Scientist: The target is a DUF4232 domain-containing protein from Pseudonocardiaceae, and its site spans several strands, the loops beside them and a bit of helix. The binder is a 92-residue minibinder.

Target sequence: MNIRRSAAFLAVTATVAATAVVGTGAAVAAEDDWCGPDDLRVTVDQASPEEFALDFTAADPATDCVLQGYPHAMSFHFISDQLPVDIDNPGEHSPEVRITADSPGRARITQDPNAEPTAQVPTAALFALPTADSIDPQYVAAQWPERAELKSTITVWPLLPA

Starting binder: NEEEEIRKLKQLFAVDVKMIAKAAEAKDPNAEEKLEEILSKMKTTPFAKELEKLFKELLKTKDPKKKKEIYNKALSILGVKSFNFDFSDLYQ

A model of the two together, with the target as the first chain:
Amino acid sequence: MNIRRSAAFLAVTATVAATAVVGTGAAVAAEDDWCGPDDLRVTVDQASPEEFALDFTAADPATDCVLQGYPHAMSFHFISDQLPVDIDNPGEHSPEVRITADSPGRARITQDPNAEPTAQVPTAALFALPTADSIDPQYVAAQWPERAELKSTITVWPLLPA
Amino acid sequence: NEEEEIRKLKQLFAVDVKMIAKAAEAKDPNAEEKLEEILSKMKTTPFAKELEKLFKELLKTKDPKKKKEIYNKALSILGVKSFNFDFSDLYQ
């Protein structure tokens, strides 16, 4: 009985541990993993009368996912009632933004401080996450800052690394 | 489609959970009126009865650990992780 053959085959079987790594091919596609709602904390802060920051941060230390483009289908609400807001999206190309514990993303919202305000200050912004998959949009709601007046015409800019 | 609209409503009501909790913590003299307005808008949804029970319990509860448990139940009904909201100001 040739034990050296068996040991060499066990070394190939230890290379089968590398094959087991191949068998876990789900780990190979991490770079293409779009963020879901459970990966993220989404917050809104008012930087000035004319600017809000919509921040996308890792919800978990293990978060490692991608966003790209504009928040989709964005709407603003007073409790459950939708507030009419006209949204302009400049046609700018934007990079993929990788979200990890150390790398957040930000979408700017800008407005003319002299424009007509919405009927009430919003309680929430609702939108689909900026991902490549338009077939199954992933919605999140972000709490709107208290007493932060929103204008009825705004610009929402693409997500960038923050 | 109906499934998508329900997902949107669940997200919006998760924001309302925090608003009710803040009103309760602040002992806002208008907190009961704010709560009734929120509850009246929820009554037309399939999950409204469970949430109403939890919100009323939340207003009566003073123990911070019980408050957190009630929040987590409400968010679980909505299928929303607490990661979307900063609840730290409700436990201090």
């Amino acid at each position: 009985m040739n034990i050296r053959r068996s040991a060499a085959f066990l070394a190939v079987t230890a290379t089968v541990a590398a094959t087991a790594v191949v068998g876990t091919g789900a780990a190979v596609a991490a770079e293409d993993d779009w963020c879901g709602p459970d990966d993220l904390r989404v917050t809104v802060d008012q930087a000035s009368p004319e600017e809000f920051a919509l921040d996308f941060t890792a919800a978990d230390p293990a978060t490692d996912c991608v966003l790209q483009g504009y928040p989709h289908a964005m709407s603003f609400h007073f409790i459950s009632d939708q507030l009419p807001v006209d949204i302009d999206n400049p046609g700018e190309h934007s990079p993929e933004v990788r979200i990890t514990a150390d790398s957040p993303g930000r979408a700017r919202i800008t407005q003319d401080p002299n424009a007509e305000p919405t009927a009430q200050v919003p309680t929430a912004a609702l939108f689909a996450l900026p991902t490549a998959d338009s077939i199954d949009p992933q919605y999140v709601a972000a709490q709107w800052p208290e007493r932060a007046e929103l204008k009825s015409t705004i610009t929402v800019w693409p997500l960038l690394p923050a | 489609n109906e499934e998508e609209e329900i997902r949107k409503l669940k997200q919006l009501f998760a924001v309302d959970v925090k608003m009710i909790a803040k009103a309760a913590e602040a002992k806002d003299p208008n907190a009961e009126e704010k709560l009734e307005e929120i509850l009246s808008k929820m009554k037309t949804t399939p999950f409204a009865k469970e949430l109403e029970k939890l919100f009323k319990e939340l207003l009566k509860t003073k123990d911070p650990k019980k408050k957190k448990e009630i929040y987590n139940k409400a968010l679980s009904i909505l299928g929303v992780k607490s990661f979307n909201f900063d609840f730290s100001d409700l436990y201090q």

Colleague: The binder's first helix lies across target Leu126, Tyr139, Ala141 and Gln143. Its second helix meets the target loop around Ile79, and a later loop reaches target Asp38 and Ala59. Every structure and binding effect here is a computed guess, presumably reasonable, and none is measured.

Scientist: Take binder Arg7 to Lys, Val15 to Ile, Lys81 to Gly and Phe85 to Gln. Does that variant raise predicted binding?

Colleague: It doesn't; predicted binding is flat. Ile15 keeps valine's contacts and adds target Ala142, but the binder shifts, loses its salt bridges to target Asp136 and Glu146, and only grazes Asp38. Gains and losses may cancel. The start remains the working design.

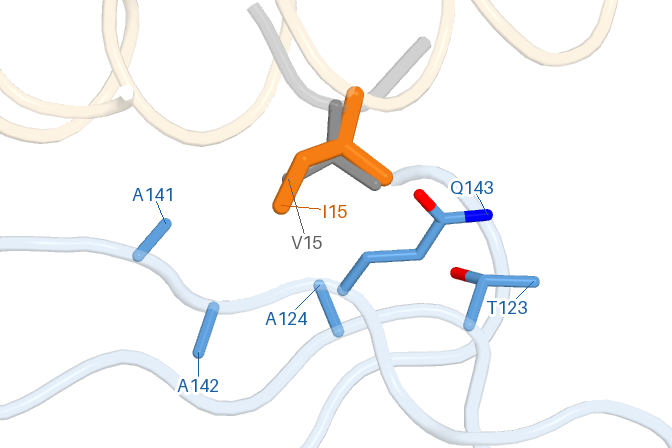
Binder Val15 to Ile, with the old side chain gray, the new one orange, and target residues including Ala124, Ala141 and Ala142 blue. These views use one predicted model apiece and draw its polar contacts as dashes; the text counts only contacts that most of the models share.

Scientist: Up, down or flat: binding after Gln11 to Leu, Leu12 to Ile, Phe13 to Ala and Lys22 to Arg?

Colleague: Up, by prediction. Leu11 gives up glutamine's hydrogen bond to the backbone of target Ala141, but reaches Leu126 while staying against Tyr139 and Val140, a patch that plausibly suits a nonpolar side chain. The binder shifts, bringing its Glu37 and Lys41 against target Phe78, and Lys41 makes a backbone hydrogen bond with target Ser80. No single change can take the credit, and all four enter the working design.

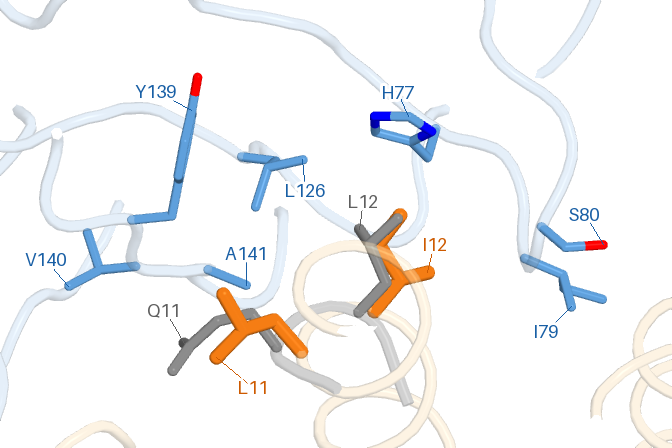
Binder Gln11 to Leu and Leu12 to Ile, with target His77, Leu126 and Tyr139.

Scientist: Is Met19 to Ile neutral as far as binding goes?

Colleague: No, it's predicted to be beneficial. Both side chains rest against target Thr123, so the contacts don't explain the gain. Perhaps the stiffer, branched isoleucine loses less freedom on binding. Ile19 is carried forward.

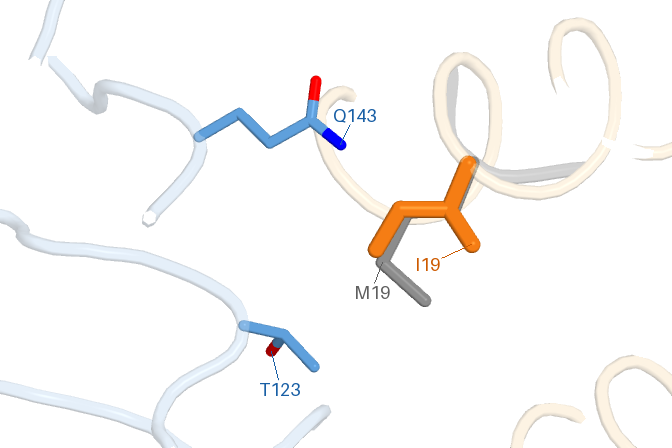
Binder Met19 to Ile, beside target Thr123 and Gln143.

Scientist: Say whether Val15 to Ala with Arg22 to Lys raises binding.

Colleague: It doesn't; it lowers predicted binding sharply. Valine sits against target Ala124 and Gln143, which alanine hardly reaches. Lys22 regains its salt bridge to target Glu146, so lost packing at 15 seems the likelier cause, though it isn't isolated. Neither change stays.

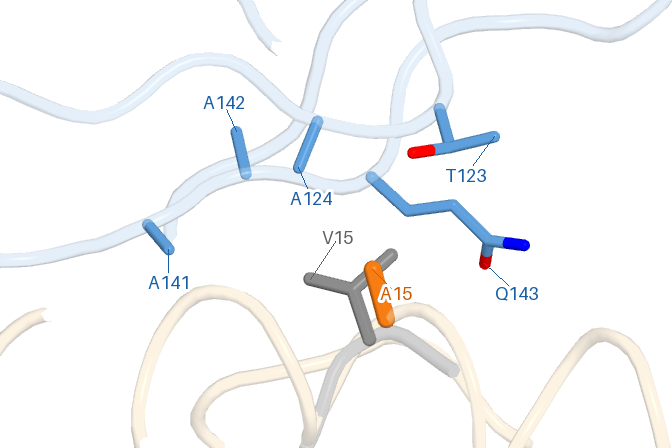
Binder Val15 to Ala, with target Thr123, Ala124 and Gln143.

Scientist: Is binding up, down or flat after Ala13 to Leu?

Colleague: Far down, in the prediction. Alanine has no lasting contact, and leucine only brushes target Ser80. Binder Ile12 gains target Leu126, while binder Glu37 leaves target Ile79. The added bulk may disturb the second helix, but the contacts hardly explain so large a drop. Ala13 stays.

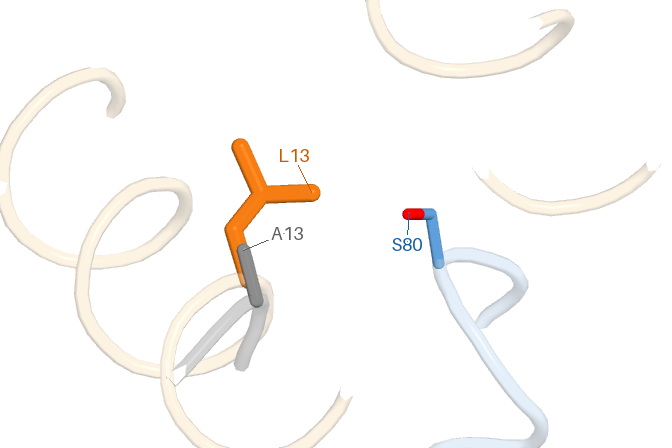
Binder Ala13 to Leu, near target Ser80.

Scientist: Are Lys8 to Met and Phe87 to Gln neutral together?

Colleague: Yes, neutral as modelled. Methionine lies against target Leu126 and Tyr139 just as lysine does, suggesting that this contact uses the side chain's carbons more than its charge. Neither residue at 87 holds the target. The working design is unchanged.

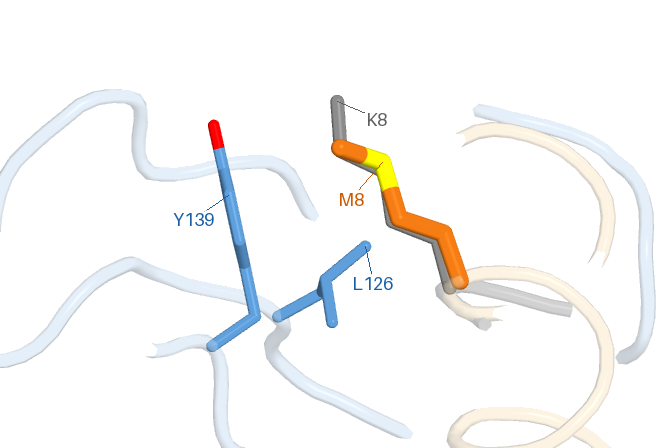
Binder Lys8 to Met, with target Leu126 and Tyr139.

Scientist: Do Glu4 to Gln, Leu11 to Ala, Glu37 to Arg and Ile38 to Leu raise binding?

Colleague: They don't; expected binding falls a long way. Ala11 keeps target Val140 but loses Leu126 and Tyr139. Arg37 forms a salt bridge with target Asp81, yet binder Leu38 only skims Ile79, and binder Lys41 lets go of target Phe78, Ile79 and Ser80. Both helices lose packing, so either could be responsible. The variant is dropped.

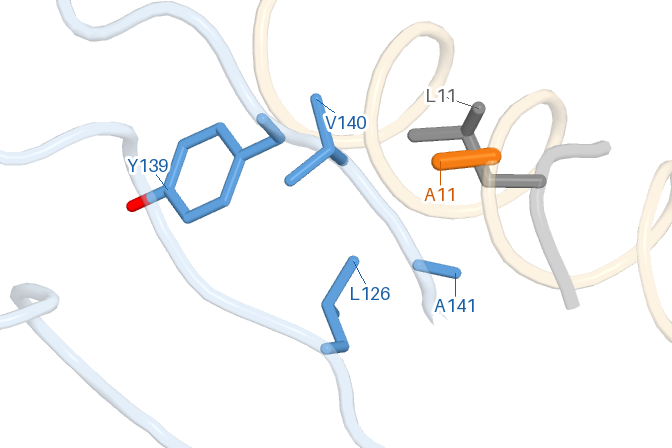
Binder Leu11 to Ala, with target Leu126, Tyr139 and Val140.

Scientist: Up, down or flat after Ile12 to Val, Asp86 to Asn, Phe87 to Met and Ser88 to Thr?

Colleague: Computed binding is flat. Valine keeps target His77 and, with the binder shifted, adds Leu126. The other changed residues make no stable contact, while binder Asp89 gains a salt bridge to target Arg41. Position 12 seems to tolerate a smaller branched residue, but nothing is carried forward.

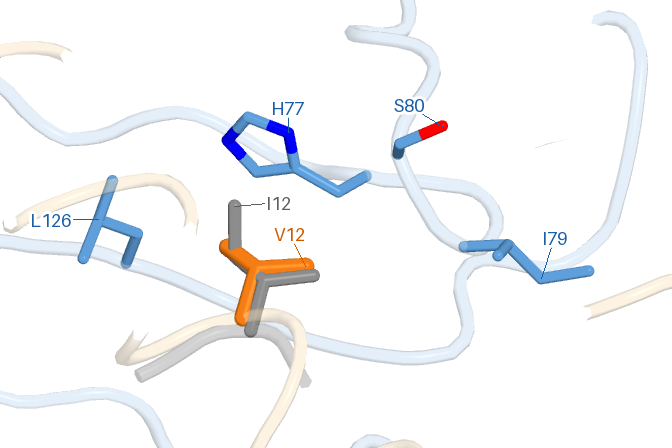
Binder Ile12 to Val, with target His77 and Leu126.

Scientist: Is Lys27 to Gln a neutral change?

Colleague: Yes, it's predicted to be neutral. Neither side chain engages the target from this binder loop, so the charge probably matters little. Lys27 remains.

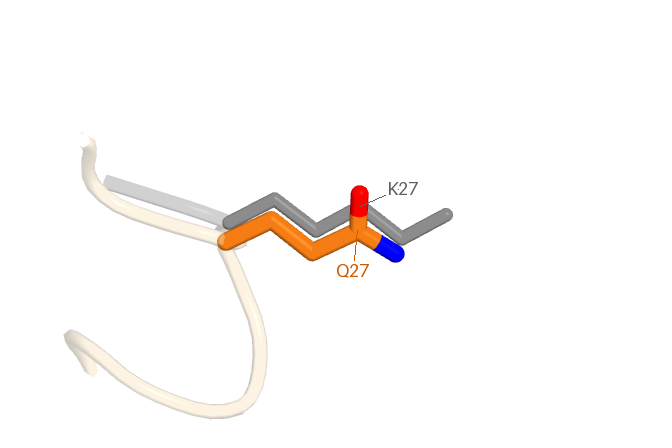
Binder Lys27 to Gln, with no target residue near enough to draw.

Scientist: Say whether Glu4 to Lys with Val15 to Leu raises binding.

Colleague: It doesn't; modelled binding is much lower. Position 4 trades its hydrogen bond with target Tyr139 for a salt bridge with Asp136. Leu15 still meets target Ala124 and Gln143, but the binder moves and its Lys41 loses target Phe78 and Ser80. Either the reversed charge or leucine's shape could cause that move. Both changes are discarded.

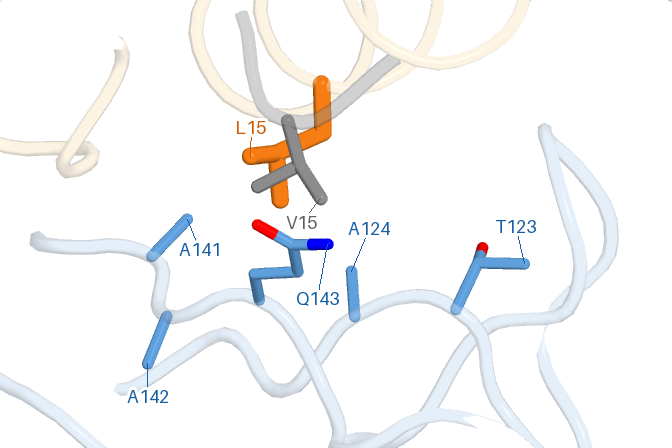
Binder Val15 to Leu, with target Ala124, Ala141 and Gln143.

Scientist: Up, down or flat: binding after Met42 to Phe?

Colleague: Down, as predicted binding goes. The ring presses on target Ser80, which methionine only grazes, but the binder shifts and its Glu37 and Lys41 both leave target Phe78. The bulk may lever the second helix out of place. Met42 stays.

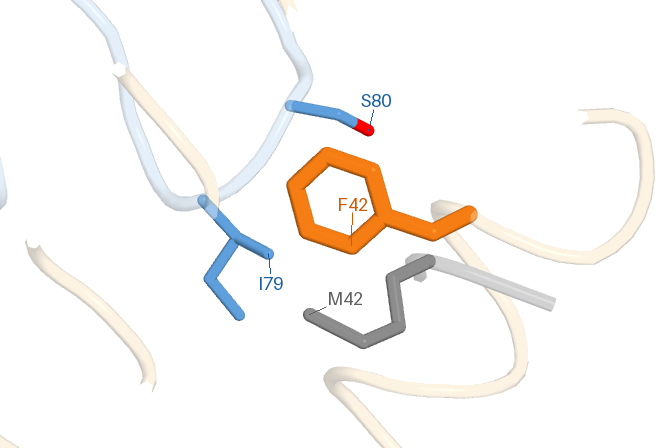
Binder Met42 to Phe, beside target Ile79 and Ser80.

Scientist: Is Asp16 to Gln with Arg22 to Lys neutral?

Colleague: Yes, neutral in the prediction. Both old residues touch the target only lightly, whereas Gln16 leans on target Ile79 and hydrogen bonds to Thr123, and binder Lys22 hydrogen bonds to target Gln143. Such bonds may merely replace ones made with water. The working design stands.

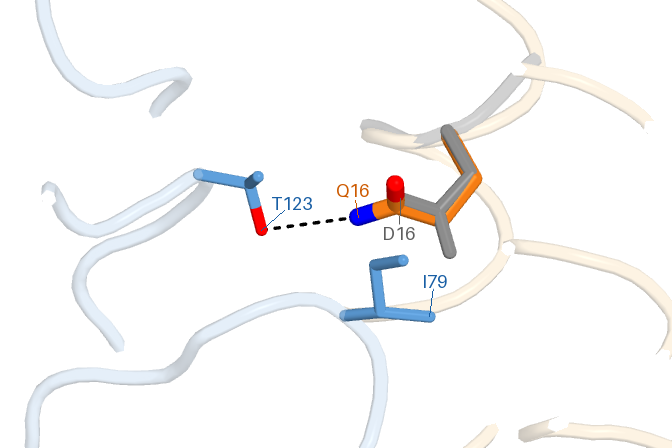
Binder Asp16 to Gln, with target Ile79 and Thr123.

Scientist: Does Glu4 to Asp with Leu11 to Arg raise binding?

Colleague: It doesn't; expected binding is flat. The shorter Asp4 loses target Tyr139. Binder Arg11 gives up target Leu126 and Val140, but lies along Tyr139 and hydrogen bonds to its backbone, while binder Ile12 takes over Leu126. So leucine apparently isn't the only workable residue at 11. Neither change is kept.

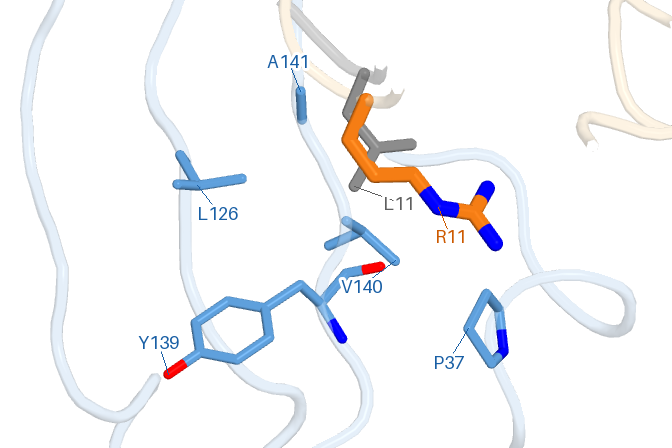
Binder Leu11 to Arg, with target Leu126, Tyr139 and Val140.

Scientist: And Lys81 to Ala: up, down or flat?

Colleague: Flat, as computed. The salt bridge to target Asp38 disappears, and binder Phe83 settles against that aspartate instead. Either the bridge is worth little or the new contact compensates. Lys81 remains.

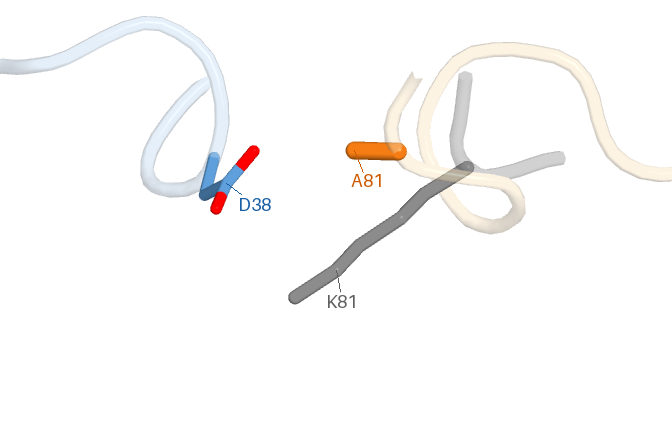
Binder Lys81 to Ala, near target Asp38.

Scientist: Is Ile19 to Tyr neutral for binding?

Colleague: No, it's predicted to be strongly detrimental. Tyrosine leaves target Thr123 for Ile79, and binder Glu37 loses both target Phe78 and Ile79. The ring probably intrudes where the second helix sits, whereas methionine and isoleucine both stay on Thr123. Ile19 is retained.

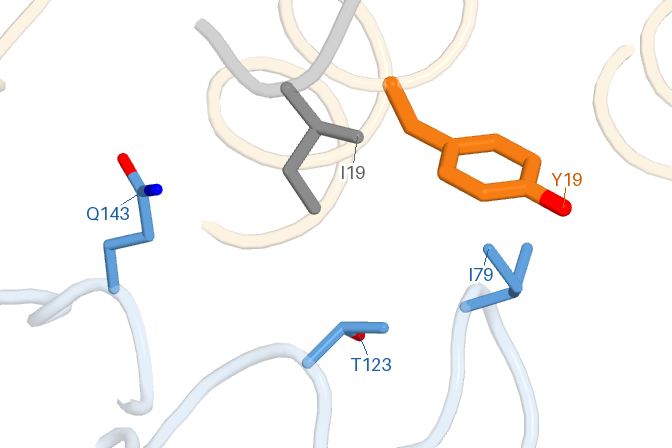
Binder Ile19 to Tyr, with target Ile79, Thr123 and Gln143.

Scientist: Do Leu11 to Phe, Lys34 to Arg, Glu37 to Val and Met42 to Leu raise binding?

Colleague: They don't; predicted binding drops steeply. The variant has no reliable placement on the target, so its contacts are unknown. In the working design, Leu11 covers the target's Tyr139 patch, Lys34 pairs with target Glu146, and Glu37 meets target Phe78 and Ile79. Altering these together may be too much, and none of the changes stays.

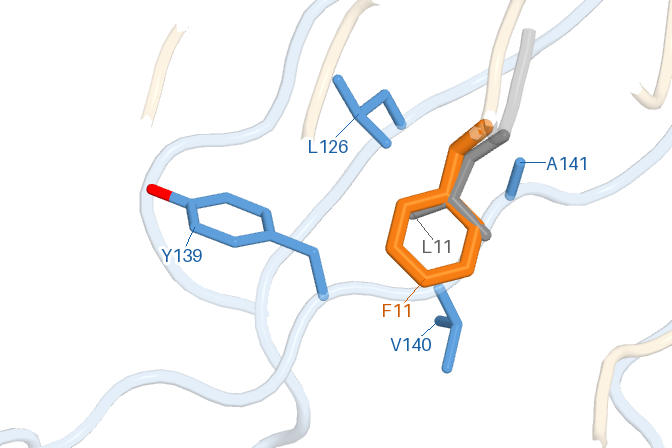
Binder Leu11 to Phe, with target Leu126, Tyr139 and Val140.

Scientist: Up, down or flat: binding after Phe83 to Pro and Leu90 to Ile?

Colleague: Modelled binding is up. Phenylalanine only brushes target Arg41, whereas proline nestles against target Asp38, Leu40 and Ala59 and makes a backbone hydrogen bond with Arg41. Its ring may hold the binder loop in a fitting shape. Position 90 stays off the target, making proline the likelier contributor, though no variant isolates it. Both changes join the working design.

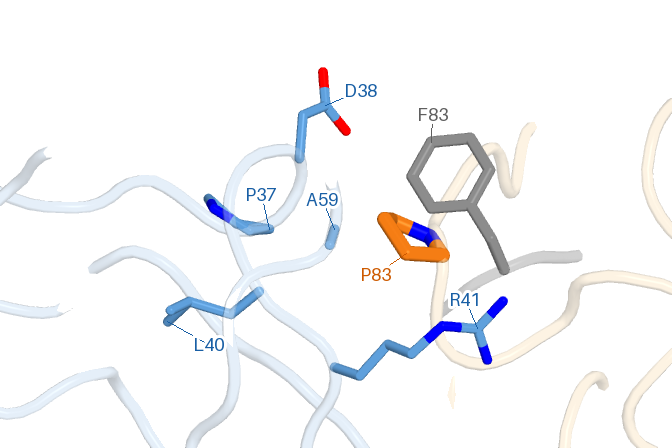
Binder Phe83 to Pro, with target Asp38, Leu40, Arg41 and Ala59.

Scientist: Are Ile12 to Thr, Val15 to Lys, Asp16 to Thr and Met42 to Tyr neutral together?

Colleague: No, they're expected to be very detrimental. No trustworthy bound arrangement emerges, so any cause is inferred. Lysine would put a long, charged chain where valine fits against target Ala124, Ala141 and Gln143. Thr12 would offer target His77 less nonpolar surface, and Tyr42 resembles the unfavorable phenylalanine. The variant is set aside.

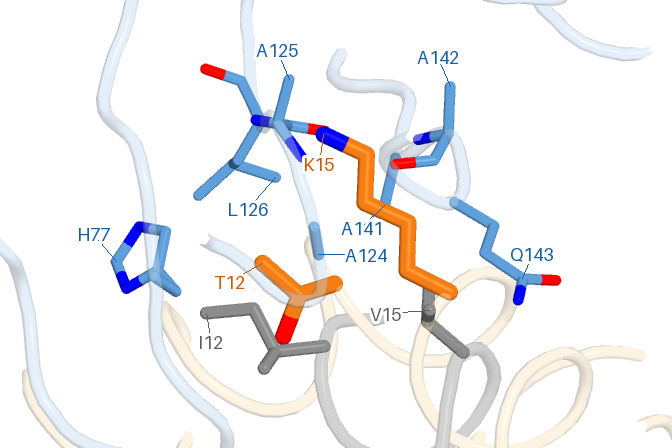
Binder Val15 to Lys and Ile12 to Thr, laid onto the working design's pose, with target His77, Ala124 and Ala141.

Scientist: Which design comes out best overall?

Colleague: The one carrying Leu11, Ile12, Ala13, Ile19, Arg22, Pro83 and Ile90. It is predicted to bind far better than the start, with a confidently modelled interface.

Final binder: NEEEEIRKLKLIAAVDVKIIARAAEAKDPNAEEKLEEILSKMKTTPFAKELEKLFKELLKTKDPKKKKEIYNKALSILGVKSPNFDFSDIYQ

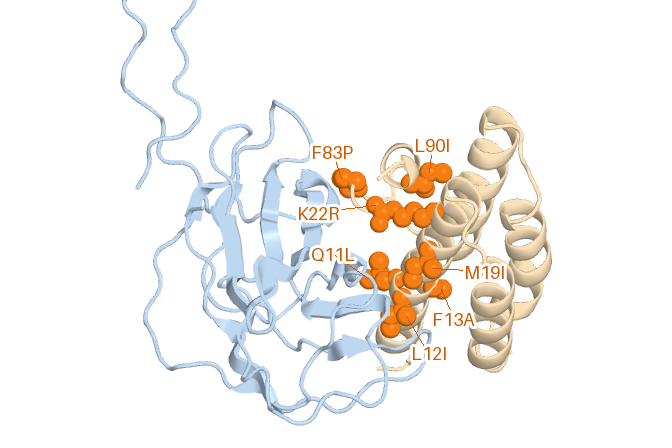
The whole final complex, with the target pale blue, the binder pale orange and the side chains that differ from the start as orange spheres.

Scientist: What does this target want from a binder?

Colleague: The predictions favor medium-sized nonpolar side chains along the first helix: Leu11 on target Leu126 and Tyr139, Ile12 on target His77, Val15 on target Ala124 and Ala141, and Ile19 on target Thr123. At 15, isoleucine appears tolerated, while alanine, leucine and lysine occur only in much poorer variants, always alongside other changes.

They also favor keeping binder Glu37, Ile38 and Lys41 against the target loop from Phe78 to Asp81, a grip that loosens in several poorer variants, and probably a proline at binder position 83 beside target Leu40 and Ala59. They disfavor extra bulk at binder position 13 and aromatic rings at 19 or 42. An added salt bridge or hydrogen bond is no sure gain in predicted binding, especially when it comes with lost packing.